Q: A lone phenylalanine sits on a strand in the largely helical site on this target, a bacterial GAF domain-containing protein. The binder is a nanobody, numbered sequentially along its chain.

The target reads: MERRIDLYEELMREVESVLDGERDPITWMASLSCLIKQKLGFFWVGFYRLVDGDLLIGPYQGTLGCIRIGLNKGVCGTAAAKQQTILVPDVHKFAGHIACDARSESEIVVPVFDGERRLRAVLDVDSDRLDDFSPVDQHYLEQLVARMKDVEWTKAS

The starting nanobody reads: EVQLLESGGGEVQPGGSLRLSCAASGFTISNRLDSWYRQAPGKQREWVSVIFNSDQAFRAESVKGRFTISRDNAKNTLYLQMSSLRAEDTAVYYCTSGPSSTEEVYAGRTYWGQGTLVTVKP

Folding the sequences together gives this model.
Amino acid sequence: MERRIDLYEELMREVESVLDGERDPITWMASLSCLIKQKLGFFWVGFYRLVDGDLLIGPYQGTLGCIRIGLNKGVCGTAAAKQQTILVPDVHKFAGHIACDARSESEIVVPVFDGERRLRAVLDVDSDRLDDFSPVDQHYLEQLVARMKDVEWTKAS
Amino acid sequence: EVQLLESGGGEVQPGGSLRLSCAASGFTISNRLDSWYRQAPGKQREWVSVIFNSDQAFRAESVKGRFTISRDNAKNTLYLQMSSLRAEDTAVYYCTSGPSSTEEVYAGRTYWGQGTLVTVKP
Repeated sequence: MERRIDLYEELMREVESVLDGERDPITWMASLSCLIKQKLGFFWVGFYRLVDGDLLIGPYQGTLGCIRIGLNKGVCGTAAAKQQTILVPDVHKFAGHIACDARSESEIVVPVFDGERRLRAVLDVDSDRLDDFSPVDQHYLEQLVARMKDVEWTKAS
Repeated sequence: EVQLLESGGGEVQPGGSLRLSCAASGFTISNRLDSWYRQAPGKQREWVSVIFNSDQAFRAESVKGRFTISRDNAKNTLYLQMSSLRAEDTAVYYCTSGPSSTEEVYAGRTYWGQGTLVTVKP
């Protein structure tokens, strides 16, 4: 656990160095997905963008994800509908889980809001290990995506 | 008014001990994610220790076995007990109280103290 905190603290500094002053949402989502996956080594890291009431796949790192997820469907849809982080220790026990890749064992989905507190996207992180996410991951991932609140979100839709 | 006020810094000999205090006012530190950071001259600010709302505590490798974070909810105060101090521990130490929810993150409810200087003599 302390090692994971070290990695997240390094990641926070890297994100500041690479993305400070950047306002393009595609650049942020693509770069965050890459940096998170490289630093923490999760199975899948990516964004789904809220478009016309559905979650449409955005930038990601990993195997092919589901292209479109309905609101209230799966972990991503639940996070979007409830507008809160959903932490799933075992995806096989999550009612309505959408299995885009069978190797996913645990998942955390973090909502992404703009500066007017409107939902714009979700960050989806999947692990091939059971119970791989904790409040530590929630804390850091929420802090990371909150740095995107003031990007030019109209360019991403 | 929200405030975090650090105290307990000062000059100390190598091998000595200090206890830093961080008194919170205007909000309750219980059930939050509270941390100590430090910044040495010319260096990046680095995390030192964190205590989660569960009271589970973690520390950076550089201070393992030497520094202990704790929280007194009745006094609304965060502490850092520092022992076996070394010259490389010289820094301004900051306490923080981090948000416990997404709403608090976006509402800007991450609070920082002004810092307290710890100087370990060469």

How do they meet?

A: That phenylalanine, target F113, lies against T102 and Y106 of the binder's CDR3 loop, while CDR2 and framework residues cover the target's first helix. All structures and binding effects here are computed, not measured. Each trial is compared with the template, the best design so far.

Q: What does F58V do in CDR2?

A: Computed binding goes down sharply. F58 rests on target M1, E2 and I5, and with valine the complex has no reliable pose. Valine is probably too short to cover that patch.

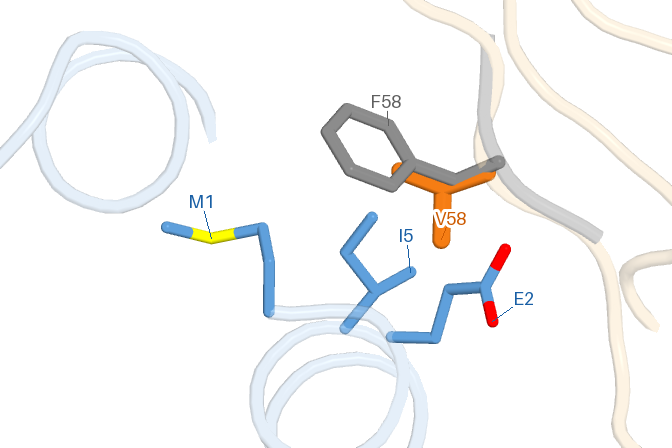
F58V overlaid on the template's pose, with the old side chain gray, the new one orange, and target M1, E2 and I5 blue. The close-ups each come from a single predicted structure, whose polar contacts are dashed; the text follows the consensus of the predictions, so the two can differ.

Q: And F52Y, in the same loop?

A: It ranks far lower. F52 lies against target P135 and V136, whereas the tyrosine variant cannot be placed with confidence. The added hydroxyl may crowd this nonpolar spot.

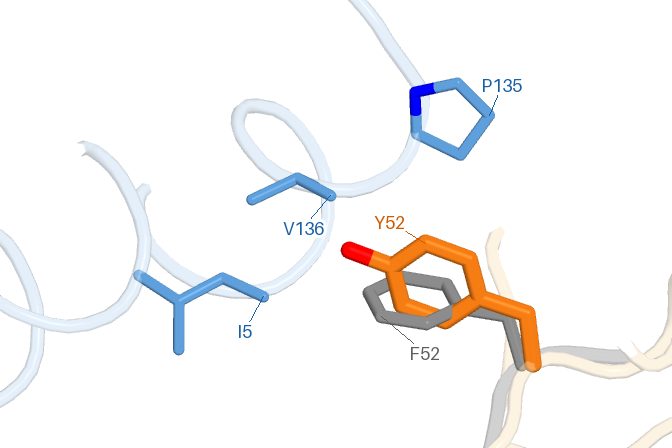
F52Y overlaid on the template's pose, beside target I5, P135 and V136.

Q: What about T102I in CDR3?

A: Predicted binding is stronger, and this becomes the template. Threonine touches target F113 and hydrogen-bonds to target E142. Isoleucine gives up that bond but packs against both residues and target P111, suggesting that nonpolar bulk is worth more here.

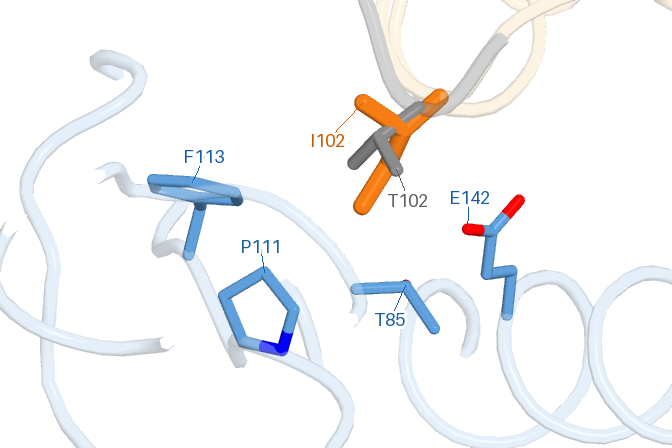
T102I with target T85, P111, F113 and E142.

Q: How does I102S compare?

A: It is predicted to impair binding severely. Isoleucine's packing around target F113 gives way to an uncertain pose. Serine, smaller even than threonine, presumably offers too little nonpolar surface.

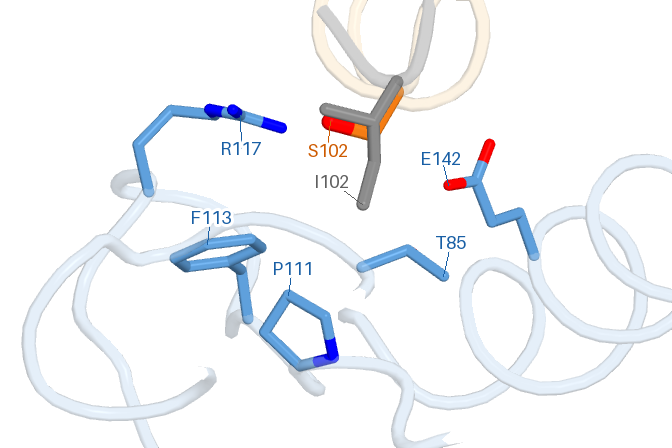
I102S with target T85, P111, F113, R117 and E142.

Q: Further along CDR3, what comes of V105Y?

A: The variant ranks much lower. V105 sits against E142 and Q143 on a target helix, and tyrosine yields no dependable complex, perhaps because its ring needs too much room.

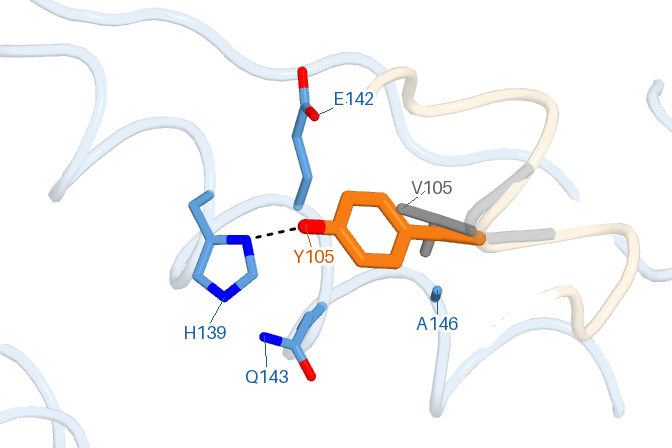
V105Y with target H139, E142, Q143 and A146.

Q: And V105G?

A: Computed binding drops steeply, and the pose is uncertain. Glycine has no side chain to lay against that helix and may also loosen the loop.

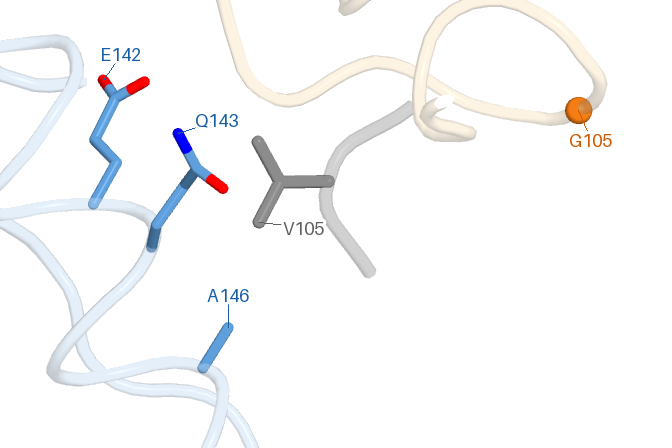
V105G overlaid on the template's pose, beside target E142, Q143 and A146.

Q: What about V105D?

A: Predicted binding is far weaker, again without a trustworthy pose. Aspartate would put a negative charge where valine meets target E142, so repulsion is a plausible cause.

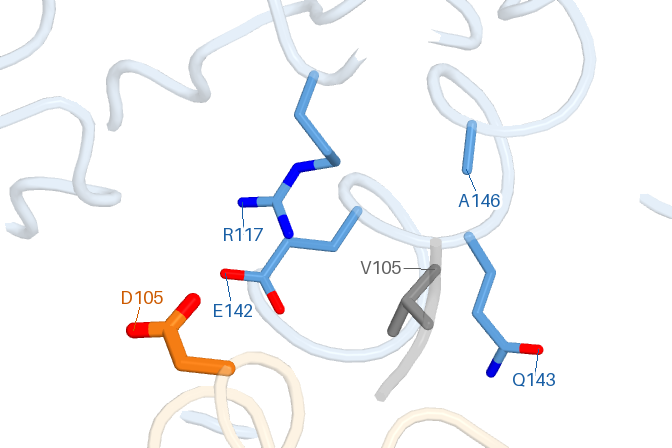
V105D overlaid on the template's pose, beside target R117, E142, Q143 and A146.

Q: What does R109T do, also in CDR3?

A: It ranks lower. Neither arginine nor threonine keeps a steady hold on the target, so the contacts do not explain the loss.

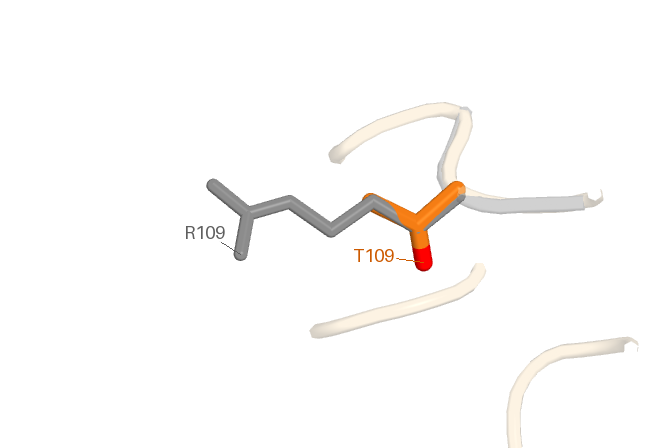
R109T, with no target residue near enough to draw.

Q: How does F58M+V105S fare?

A: Computed binding goes down a long way. The template's contacts with target M1, E2 and I5, and with target E142 and Q143, are at stake together, and no reliable pose emerges. This trial cannot divide the blame between the mutations.

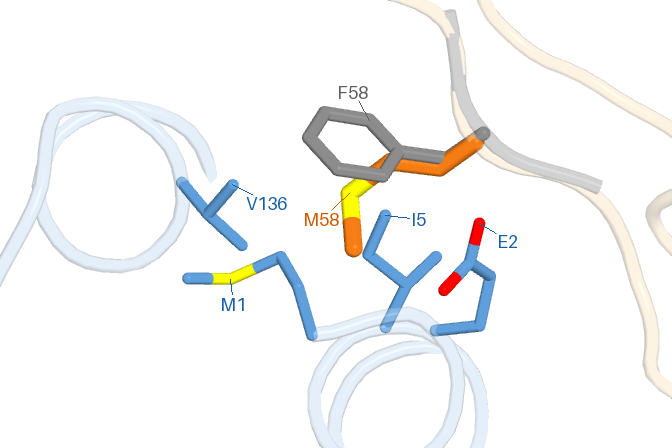
F58M overlaid on the template's pose, beside target M1, E2, I5 and V136.

Q: And S100L in CDR3?

A: It is predicted to improve binding and joins I102 in the template. Serine has no lasting target contact, and leucine only grazes target Q138 and E142. Elsewhere, binder W47 gains packing on target E2, and binder I102 gains a backbone hydrogen bond to target E142, so the benefit may be partly indirect.

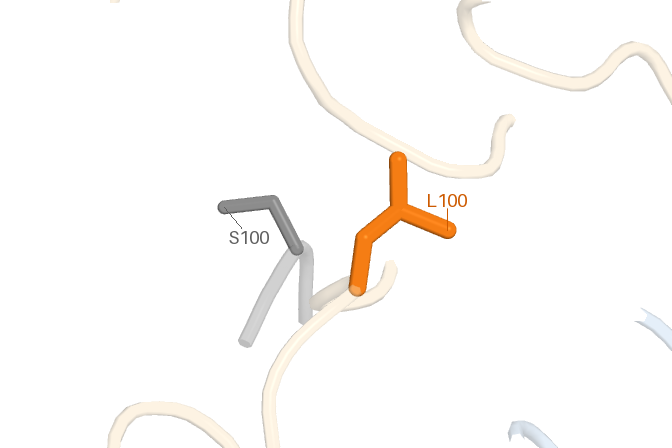
S100L, with no target residue close enough to show.

Q: What about E103D, in the same loop?

A: The ranking is essentially unchanged, so the template keeps E103. Glutamate just brushes target R117, while aspartate forms a salt bridge with it and a hydrogen bond to target Q84. Binder I102 also reaches target Q84, but binder W47 loses target E2. New polar contacts need not pay, possibly because they displace water.

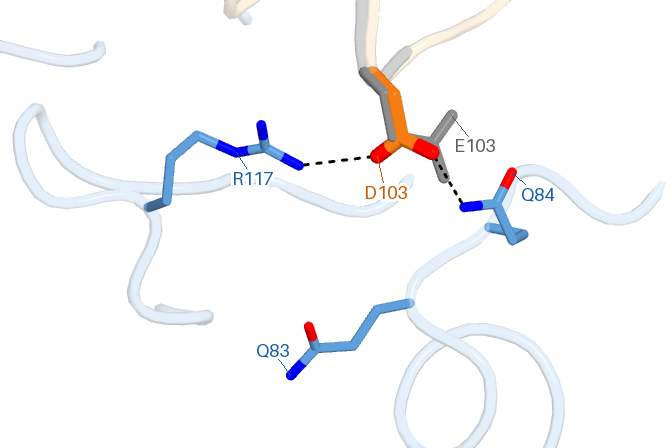
E103D with target Q83, Q84 and R117.

Q: What does Y106F do in CDR3?

A: Predicted binding is much weaker. Y106 hydrogen-bonds to the backbone of target F113 and packs against target F113, R117, A146 and K149. Phenylalanine lacks the hydroxyl and leaves the pose uncertain, suggesting that this template depends on that bond.

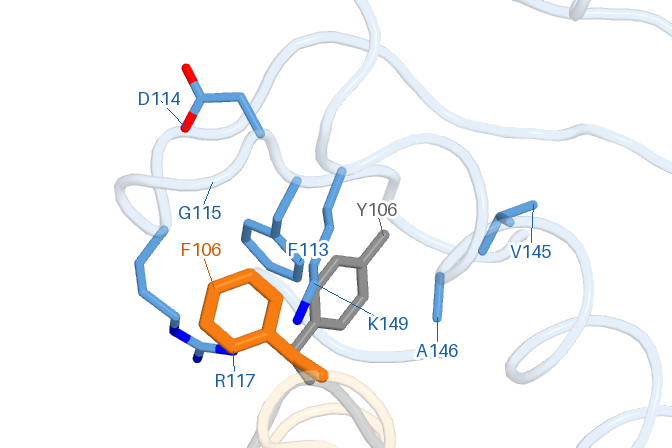
Y106F with target F113, D114, G115, R117, V145, A146 and K149.

Q: And R59H in CDR2?

A: It ranks far lower. Arginine's salt bridge with target E2 is replaced by a backbone hydrogen bond. Binder K64 picks up a salt bridge to that glutamate, which apparently cannot make up for the shorter, mostly neutral histidine.

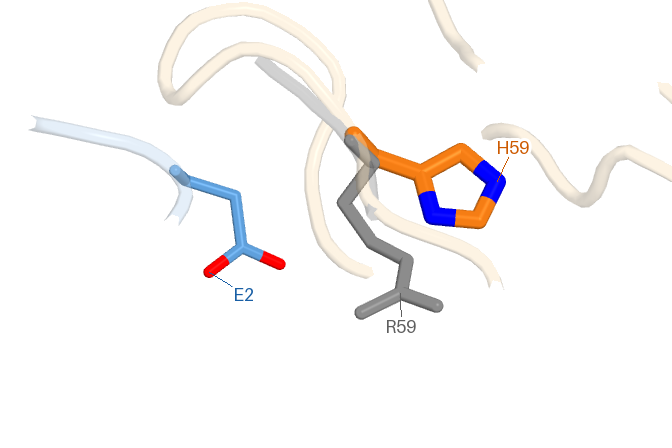
R59H with target E2.

Q: Back in CDR3, how does S101I fare?

A: Computed binding falls heavily. Serine only skims target E142, and the isoleucine variant has no convincing pose. So light a contact explains little, though a branched side chain might distort the loop.

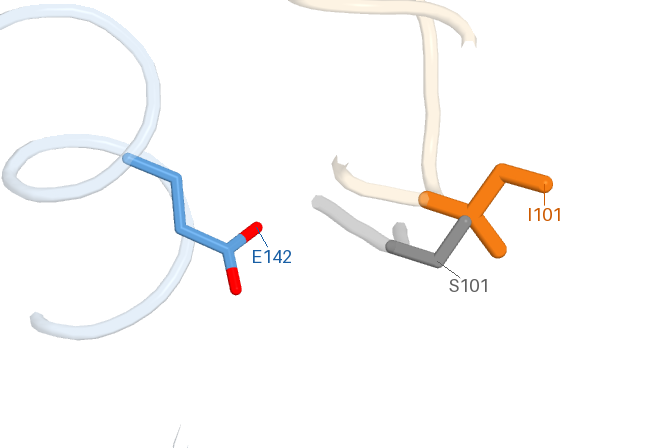
S101I with target E142.

Q: What comes of F52M+Y106M?

A: The pair is predicted to impair binding greatly. M52 still lies on target P135 and V136. M106 retains target F113, A146 and K149 but loses target R117 and the hydrogen bond. Those losses may matter, but neither mutation is tested alone.

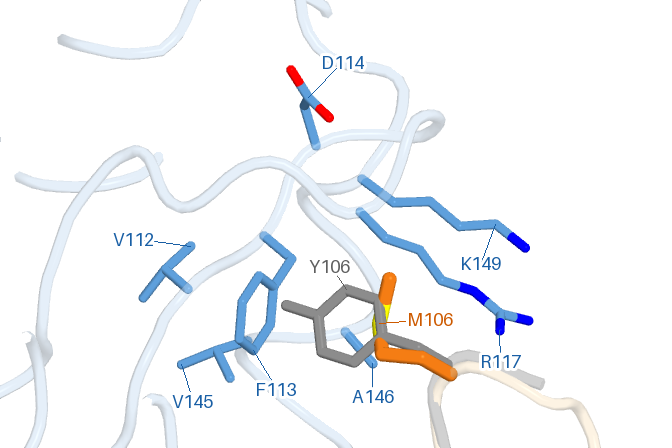
Y106M with target V112, F113, D114, R117, V145, A146 and K149.

Q: And F52V+Y106F?

A: This ranks higher and becomes the template. V52 only brushes target P135 and V136, and F106 keeps tyrosine's packing without its hydrogen bond. Binder L33 and F58 now reach target V136 and binder L100 reaches target P135, while binder V105 loses target E142. Since Y106F alone ranks far lower, F52V makes the difference, perhaps by letting its neighbours settle closer.

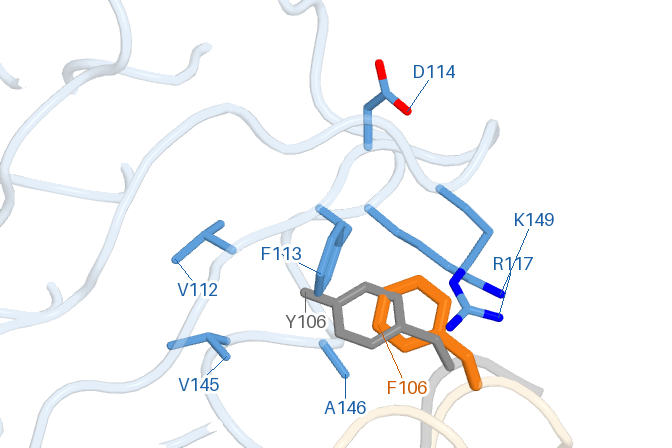
Y106F with target V112, F113, D114, R117, V145, A146 and K149.

Q: What does F106Y do on this template?

A: Computed binding goes up, and the mutation is kept. The ring holds the same partners, regains the hydrogen bond to the backbone of target F113, and the residue adds a backbone hydrogen bond to target R117. Binder L100 and V105 gain packing on target H139 and E142 respectively, and binder T110 hydrogen-bonds to target Q143, though binder F58 leaves target V136. The hydroxyl is thus favored with either F52 or V52.

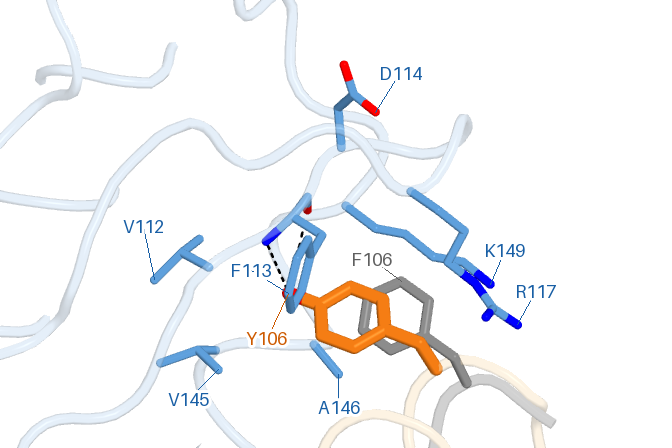
F106Y with target V112, F113, D114, R117, V145, A146 and K149.

Q: Which design ranks highest overall?

A: The one carrying F52V+S100L+T102I. Its predicted binding is far stronger than the start's, and its interface is modelled with confidence.

It reads: EVQLLESGGGEVQPGGSLRLSCAASGFTISNRLDSWYRQAPGKQREWVSVIVNSDQAFRAESVKGRFTISRDNAKNTLYLQMSSLRAEDTAVYYCTSGPLSIEEVYAGRTYWGQGTLVTVKP

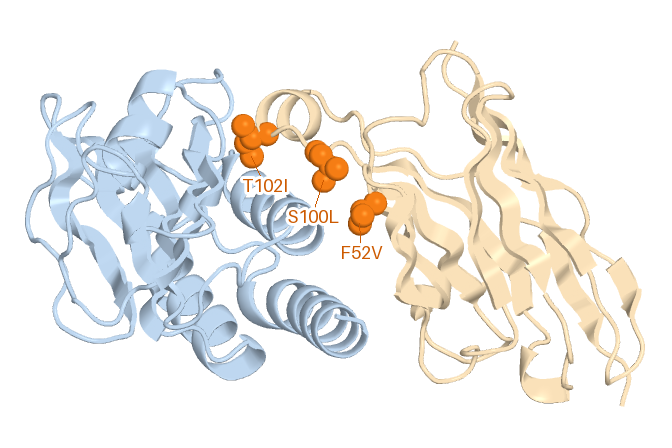
The whole final complex, target pale blue and binder pale orange, with side chains that differ from the start as orange spheres.

Q: So what does this target want from a binder?

A: In CDR3, the predictions favor tyrosine at 106, bonded to the backbone of target F113, and isoleucine at 102, packed against that residue and target P111. They also favor leucine at 100, near target P135 and H139, and compact valine at 105. At the target's first helix they prefer the binder's aromatic F58 and positive R59, with framework Y37 and W47 adding contacts that no trial varies. Binder position 52 does best with a small nonpolar valine.

They disfavor tyrosine at 52, isoleucine at 101, serine at 102, threonine at 109, and a bulky, absent or acidic side chain at 105, as well as losing the hydroxyl at 106.